Researcher: The target is a SnoaL-like domain-containing protein from Methanoregulaceae, with this sequence: MALTGEQTDEVFEMLDLYAKYYRDKNYEKLLSITSKGISGFGSGPDEIVADYSGFKESVARDLSQAERVEITFYVFHVDGTMPCAWVTAFCIFDVVIDGEHVPMQGRMTALLRNTGSRWLFEQIHFSMPNVEQGWGESFPGAEE

The starting minibinder has this one: MYEEFEQELLDFVEEKIETLTISQLRRAVQEMMVEFLENYLGIEFSPESFFDPENRPPFLELYEIEKRVMDFAEELKEKRR

Backbone model:
Amino acid sequence: MALTGEQTDEVFEMLDLYAKYYRDKNYEKLLSITSKGISGFGSGPDEIVADYSGFKESVARDLSQAERVEITFYVFHVDGTMPCAWVTAFCIFDVVIDGEHVPMQGRMTALLRNTGSRWLFEQIHFSMPNVEQGWGESFPGAEE
Amino acid sequence: MYEEFEQELLDFVEEKIETLTISQLRRAVQEMMVEFLENYLGIEFSPESFFDPENRPPFLELYEIEKRVMDFAEELKEKRR
Repeated sequence: MALTGEQTDEVFEMLDLYAKYYRDKNYEKLLSITSKGISGFGSGPDEIVADYSGFKESVARDLSQAERVEITFYVFHVDGTMPCAWVTAFCIFDVVIDGEHVPMQGRMTALLRNTGSRWLFEQIHFSMPNVEQGWGESFPGAEE
Repeated sequence: MYEEFEQELLDFVEEKIETLTISQLRRAVQEMMVEFLENYLGIEFSPESFFDPENRPPFLELYEIEKRVMDFAEELKEKRR
């Protein structure tokens, strides 16, 4: 079954909280909206979130390497069947390093699970397009 | 034309601040941004356009506008609580 309008609003509010806690560097609050069963990926070759401990390390690293991390989601798909919801979005990770603005355009998927009282992030995947694949190529070099 | 669009968003936020949450305002502002991209800049909002380097400057301009508008929305919510 699809999500209700109220459930959809709640999921958007969770995305806003995720972005807010990154911006505020509120590590404890960010963890509080994350499932202990979380897994996922970041865009870097070593950004593998195999478990909750990996998620904690990944967030801690992000927050330590930037003066500020501002995330904006441009969601184009939200759906679900309770207790699960899933989100697909374009995003901008706007990081400040050495006083310099470095906006990174990317894409993100997220899965959330409702515990009966609140939503938690269960899976998160951030990626950027593979620069070695041209538009229309499913694999690098397929259009010879 | 960006200055006029930003004022339109600020006016919209002032008009709706009493009835919409911050999350709802953000979604509405983003819809207005898509309309601006398509109707005034001739840029379809899609995976192809989002990752096309030629479109990066106008996207980042609108992104900066969105940030200022949503900061304004948060300030208004705090003043009216």

Where do they meet?

Modeller: The site spans a target helix carrying D9, F12 and D16, and strands carrying the hydrophobic Y74, F90 and I92 alongside E70, D94 and Q105. Binder helix 2 faces the target helix, while helices 3 and 4 lie over the strands. All structures and outcomes here are computed predictions, untested by experiment. Each round changes the template, meaning the best design so far.

Researcher: Round 1 makes E64L and K67F in binder helix 4. Is that beneficial, detrimental or neutral?

Modeller: Strongly detrimental, in the prediction. E64 sits uncomfortably near the target's like-charged D94, while K67 forms salt bridges with target E70 and D94. Hydrophobic replacements remove both repulsion and attraction, and may suit this acidic patch poorly. The variant has no reliable pose, so its contacts are unknown.

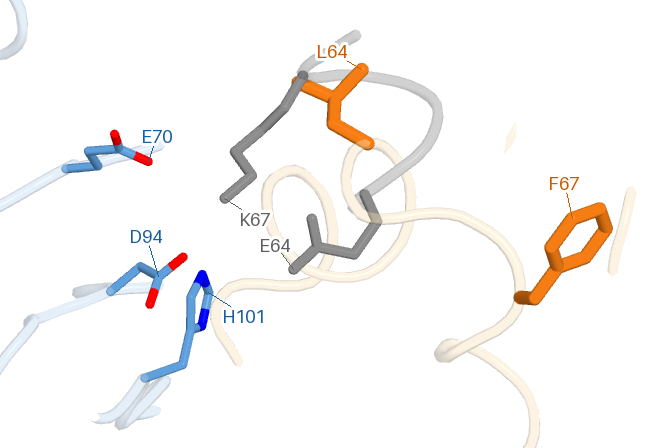
K67F and E64L laid onto the earlier pose near target E70, D94 and H101, with old side chains gray, new ones orange and target residues blue. Throughout, dashed lines are the polar contacts of just the one model drawn; a bond that most other predictions lack is treated as absent in the text.

Researcher: Round 2 tries P47A in helix 3 and E64Y. Is affinity enhanced over the template?

Modeller: Yes, predicted affinity is enhanced, and this becomes the template. A47 rests on target F90 as the proline did. Y64 replaces the repulsion with a hydrogen bond to target D94 and packs against D94 and H101, although binder K67 loses its salt bridge to D94. A neutral donor beside a carboxylate plausibly helps, but the alanine may contribute too.

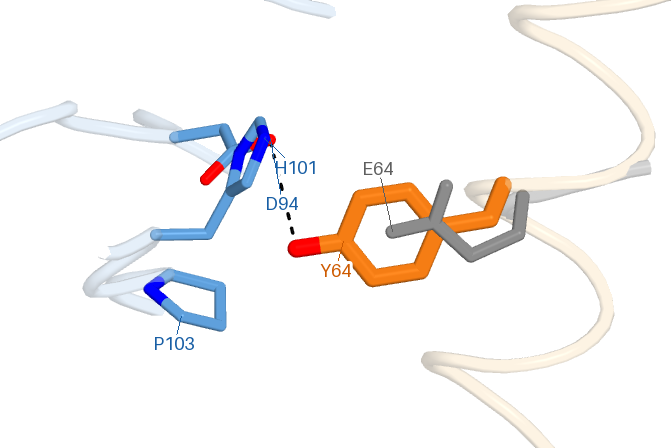
E64Y beside target D94, H101 and P103.

Researcher: Would F50R and F51Y, both in helix 3, make it bind any differently in round 3?

Modeller: Yes, far more weakly, the model predicts. Both phenylalanines lie against target F90 and Q105, and F51 also reaches G106 and P129. Neither replacement holds a lasting contact, and neighbouring binder residues lose their packing on target Y74, F90 and W135. Added charge and polarity probably suit this largely hydrophobic surface badly.

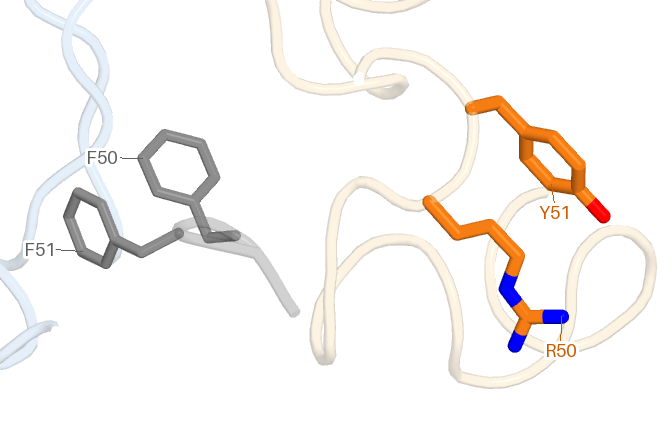
F51Y and F50R, with the old binder laid onto the new pose and no target residue close enough to draw.

Researcher: Round 4 pairs F50K with L60Q in helix 4. A stronger binder or a weaker one?

Modeller: A much weaker one is predicted. K50 loses the phenylalanine's hold on target F90 and Q105. Position 60, formerly against target P103, now hydrogen-bonds to D9 and touches F12, because the binder adopts a different pose. Losing hydrophobic anchors may be what dislodges it.

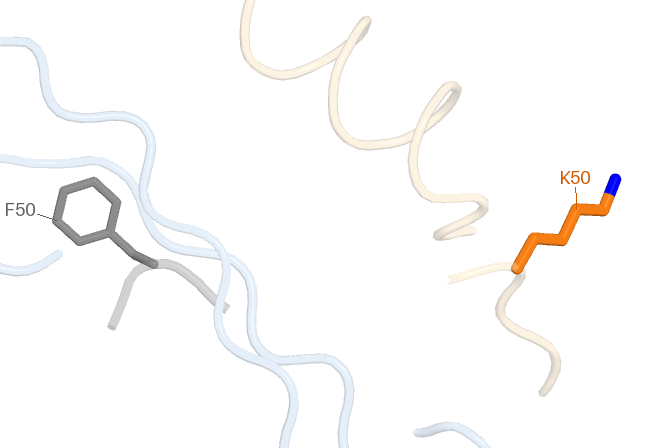
F50K, with the old binder laid onto the new pose and no target residue close enough to draw.

Researcher: How would you label round 5, Q24R in helix 2 with Y63H in helix 4?

Modeller: Beneficial, by prediction, and both changes enter the template. Q24 only grazes target D9, whereas R24 forms a salt bridge with it. Y63 packs on target T72, I92 and D94 and hydrogen-bonds to D94. The smaller H63 keeps that bond, adds one to T72 and lies against E70. Binder F50 now also reaches target Y74 and I92, and K67 bonds to the I71 backbone, though Y64 loses its bond to D94. Both changes seem to complement their polar surroundings, and I cannot divide the credit.

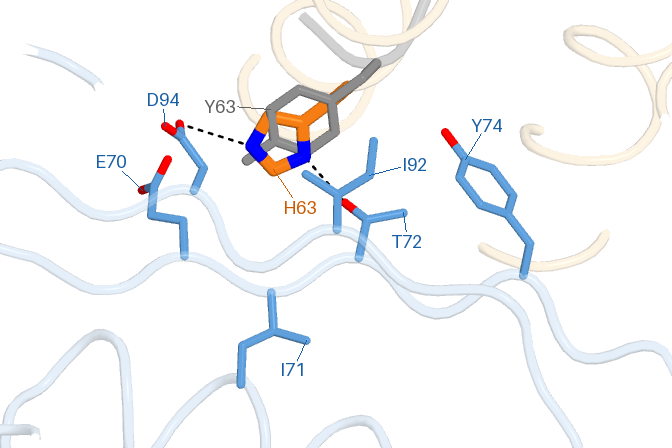
Y63H among target E70, I71, T72, Y74, I92 and D94.

Researcher: Round 6 makes S23T in helix 2 and F59Y in helix 4. Does affinity rise?

Modeller: No, predicted affinity is comparable, so the template stays. Binder S23 skims the target helix, while T23 packs on F12 and hydrogen-bonds to D16. Position 59 only brushes target I92 and Q105 with either ring. Binder F45 loses contact with target F90, so gains and losses may cancel.

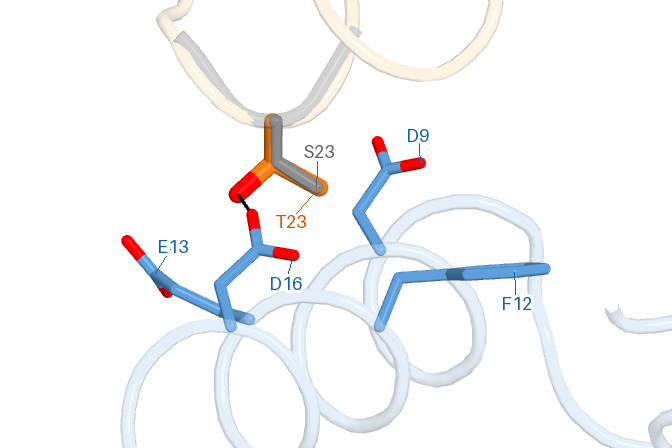
S23T facing target D9, F12, E13 and D16.

Researcher: Round 7 brings Q30Y in helix 2 and H63Y. Any difference in binding?

Modeller: Yes, it is expected to bind more weakly. Y30 still packs on target Y74 but lacks the glutamine's hydrogen bond to the F73 backbone. Y63 regains target I92 and keeps the bond to D94, but gives up the bond to T72, while binder K67 loses its bond to the I71 backbone. These polar links may matter more than the added packing.

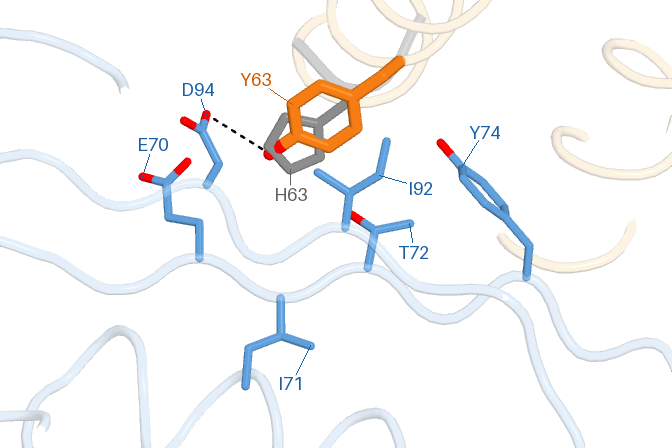
H63Y among target E70, I71, T72, Y74, I92 and D94.

Researcher: Is round 8, Q30N with E48M in helix 3, stronger or weaker?

Modeller: Far weaker, as modelled. In the template, Q30 reaches the backbone of target F73 and E48 lies against target W135. Asparagine keeps the amide but is a carbon shorter, so it may fall short. With no trustworthy pose, I cannot confirm that or say what methionine does.

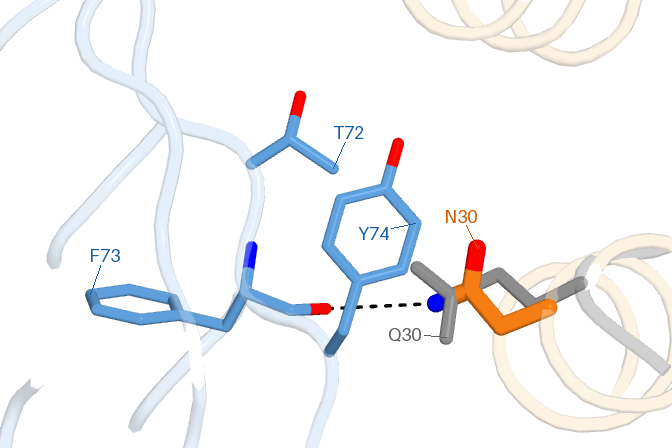
Q30N near target T72, F73 and Y74.

Researcher: Which label fits round 9, R27E in helix 2 with F50M?

Modeller: Heavily detrimental is the prediction. R27 forms a salt bridge with target D9 and packs on F12, whereas E27 sets acid against acid. M50 keeps target F90 and the backbone hydrogen bond to Q105, but loses the ring's packing on Y74, C91 and I92. Binder H63 also lets go of target D94. Either charge reversal or poorer filling could be responsible.

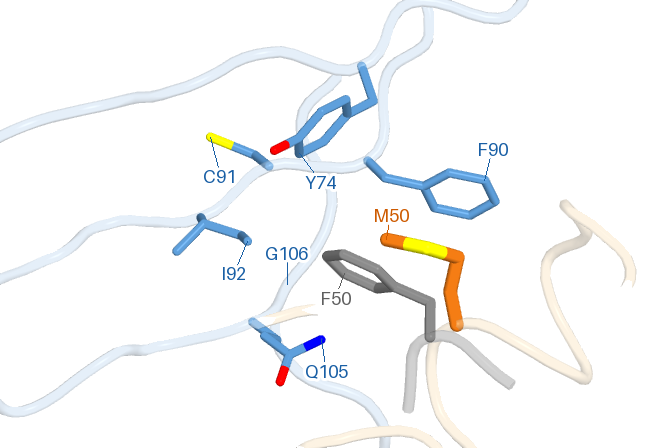
F50M against target Y74, F90, C91, I92, Q105 and G106.

Researcher: Round 10 combines E48L with D71E in helix 4. Is affinity enhanced?

Modeller: No, the computed affinity is greatly diminished. L48 packs on target W135, as the glutamate does. Binder D71 has a salt bridge with target R23, but the longer E71 finds no stable partner, and F50 slips off target Y74. Reach may matter as well as charge, though the leucine could share the blame.

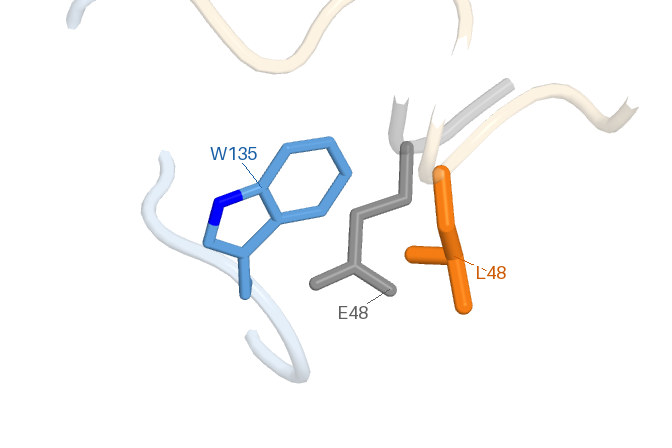
E48L beside target W135.

Researcher: Would R27E with R56L, in helix 4, alter binding in round 11?

Modeller: Yes, predicted binding is much weaker. E27 keeps contact with target F12 but again turns the salt bridge with D9 into repulsion. L56 trades the arginine's hydrogen bond to target Q105 for packing on P103 and Q105. Both rounds with R27E fare badly, which suggests the positive charge matters, though neither isolates it.

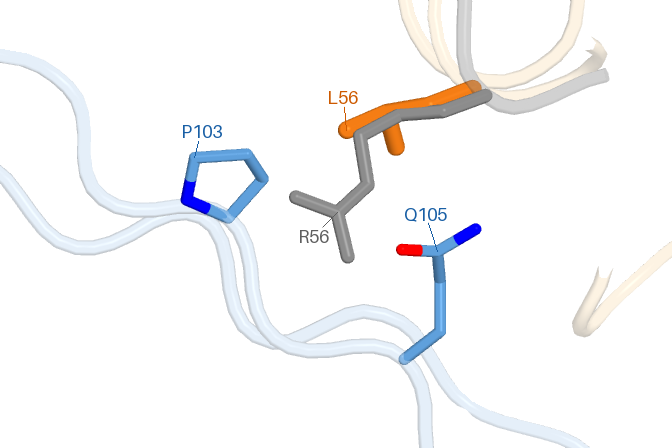
R56L next to target P103 and Q105.

Researcher: Round 12 makes Q30E and K67H. Stronger or weaker?

Modeller: Weaker, according to the model. H67 preserves the lysine's packing on target E70 and its hydrogen bonds to T72 and the I71 backbone, though histidine is usually uncharged. E30 loses the bond to the target F73 backbone and the packing on Y74. Glutamate has glutamine's length but no amide donor, which may explain the loss.

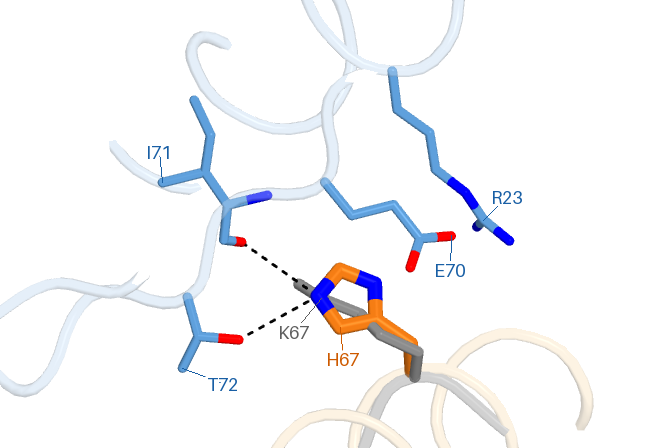
K67H near target R23, E70, I71 and T72.

Researcher: Round 13 has F45M, in the loop before helix 3, and Y64N. Beneficial, detrimental or neutral?

Modeller: It is predicted to be severely detrimental. M45 touches target Y74 and F90 just as the phenylalanine does. Y64 by now only brushes target D94 and H101, and N64 brushes D94 alone. Binder K67 loses its bond to the target I71 backbone, but the contacts do not really explain so large a drop.

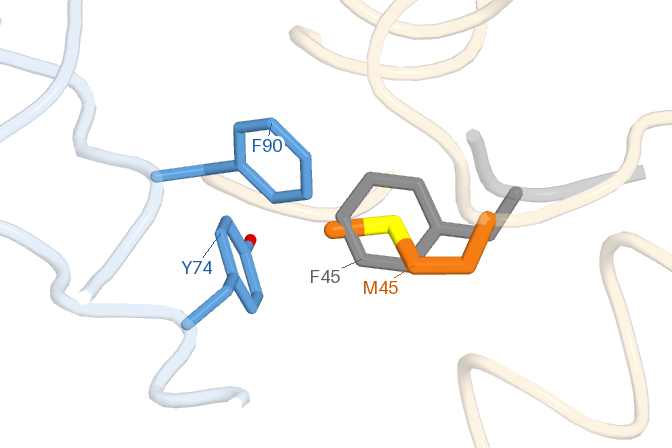
F45M against target Y74 and F90.

Researcher: Do Y64T and K67D enhance affinity in round 14?

Modeller: No, they are predicted to diminish it sharply. T64 loses even the tyrosine's light touch on the target. D67 gives up the lysine's hydrogen bonds to target I71 and T72 and puts a negative charge beside E70. A short acid seems ill suited here, although the threonine's part is unresolved.

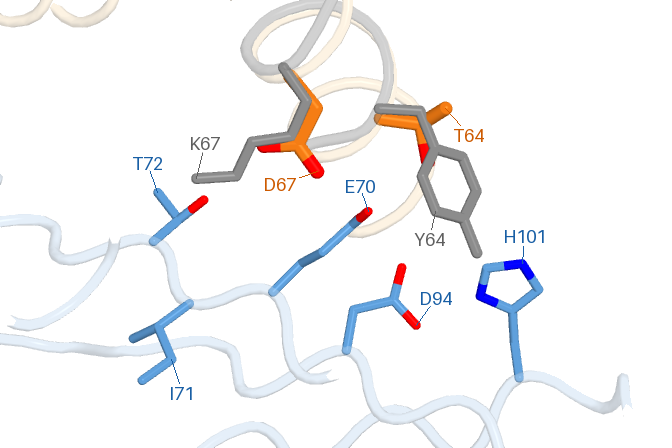
K67D and Y64T near target E70, I71, T72, D94 and H101.

Researcher: Would E48P and F50Y change binding in round 15?

Modeller: Yes, it should bind far more weakly, by prediction. P48 barely reaches target W135, and proline may disturb helix 3. Y50 retains only target F90, losing Y74, C91, I92 and Q105. The hydroxyl may be hard to accommodate, or the proline may displace the ring.

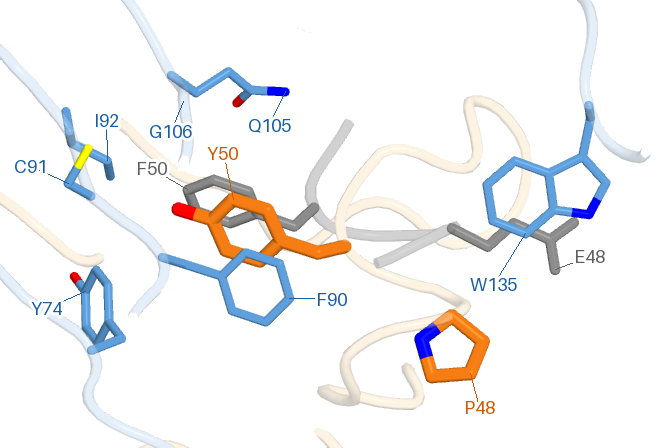
F50Y and E48P with target Y74, F90, C91, I92, Q105, G106 and W135.

Researcher: Round 16 tries R24N and F50W. A stronger binder or a weaker one?

Modeller: The model predicts a far weaker one. N24 loses the salt bridge with target D9. W50 covers the same target residues as phenylalanine, but bonds to the G106 backbone in place of Q105. Binder F51 loses target Q105, and K67 loses I71. The larger ring may shift its neighbours, or the missing charge may dominate.

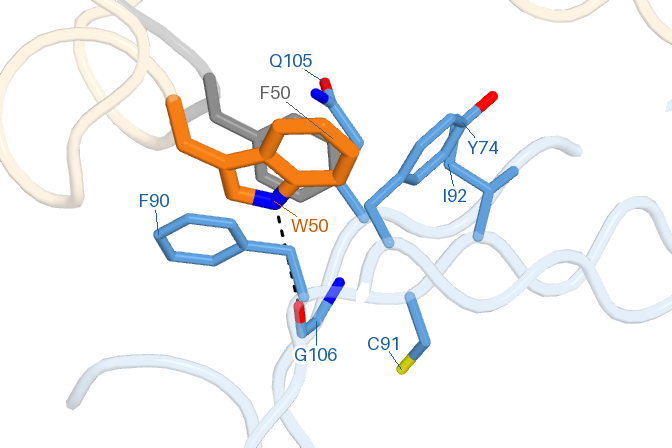
F50W against target Y74, F90, C91, I92, Q105 and G106.

Researcher: Which design is best overall?

Modeller: The round 5 template, carrying Q24R, P47A, Y63H and E64Y. It has a confidently modelled interface and is predicted to bind far better than the start. Its sequence is: MYEEFEQELLDFVEEKIETLTISRLRRAVQEMMVEFLENYLGIEFSAESFFDPENRPPFLELHYIEKRVMDFAEELKEKRR

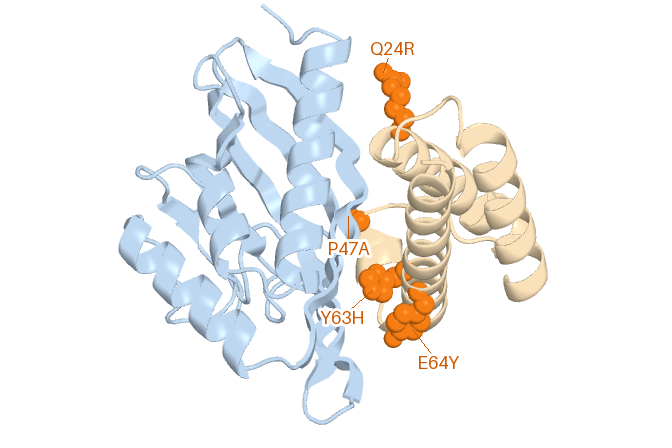
The whole final complex, with the target pale blue, the binder pale orange and side chains that differ from the start as orange spheres.

Researcher: So what does this target want from a binder?

Modeller: The predictions favor a hydrophobic centre with matched polar edges, though paired changes leave each individual preference an inference. Binder F45, F50 and F51 cover the surface around target F90. Phenylalanine looks best at 50, since every variant replacing it fares much worse, whether the substitute is charged, flexible or another aromatic.

At the edges, they favor arginines at binder positions 24, 26 and 27 facing target D9 and D16, glutamine at 30 for the F73 backbone, and aspartate at 71 for target R23. Binder R56 bonds to target Q105, and L60 covers P103. Along the acidic patch at target E70 and D94, they favor histidine at 63, tyrosine at 64 and lysine at 67. They disfavor acids facing target D9, E70 or D94, and trading well-placed hydrogen bonds for extra packing.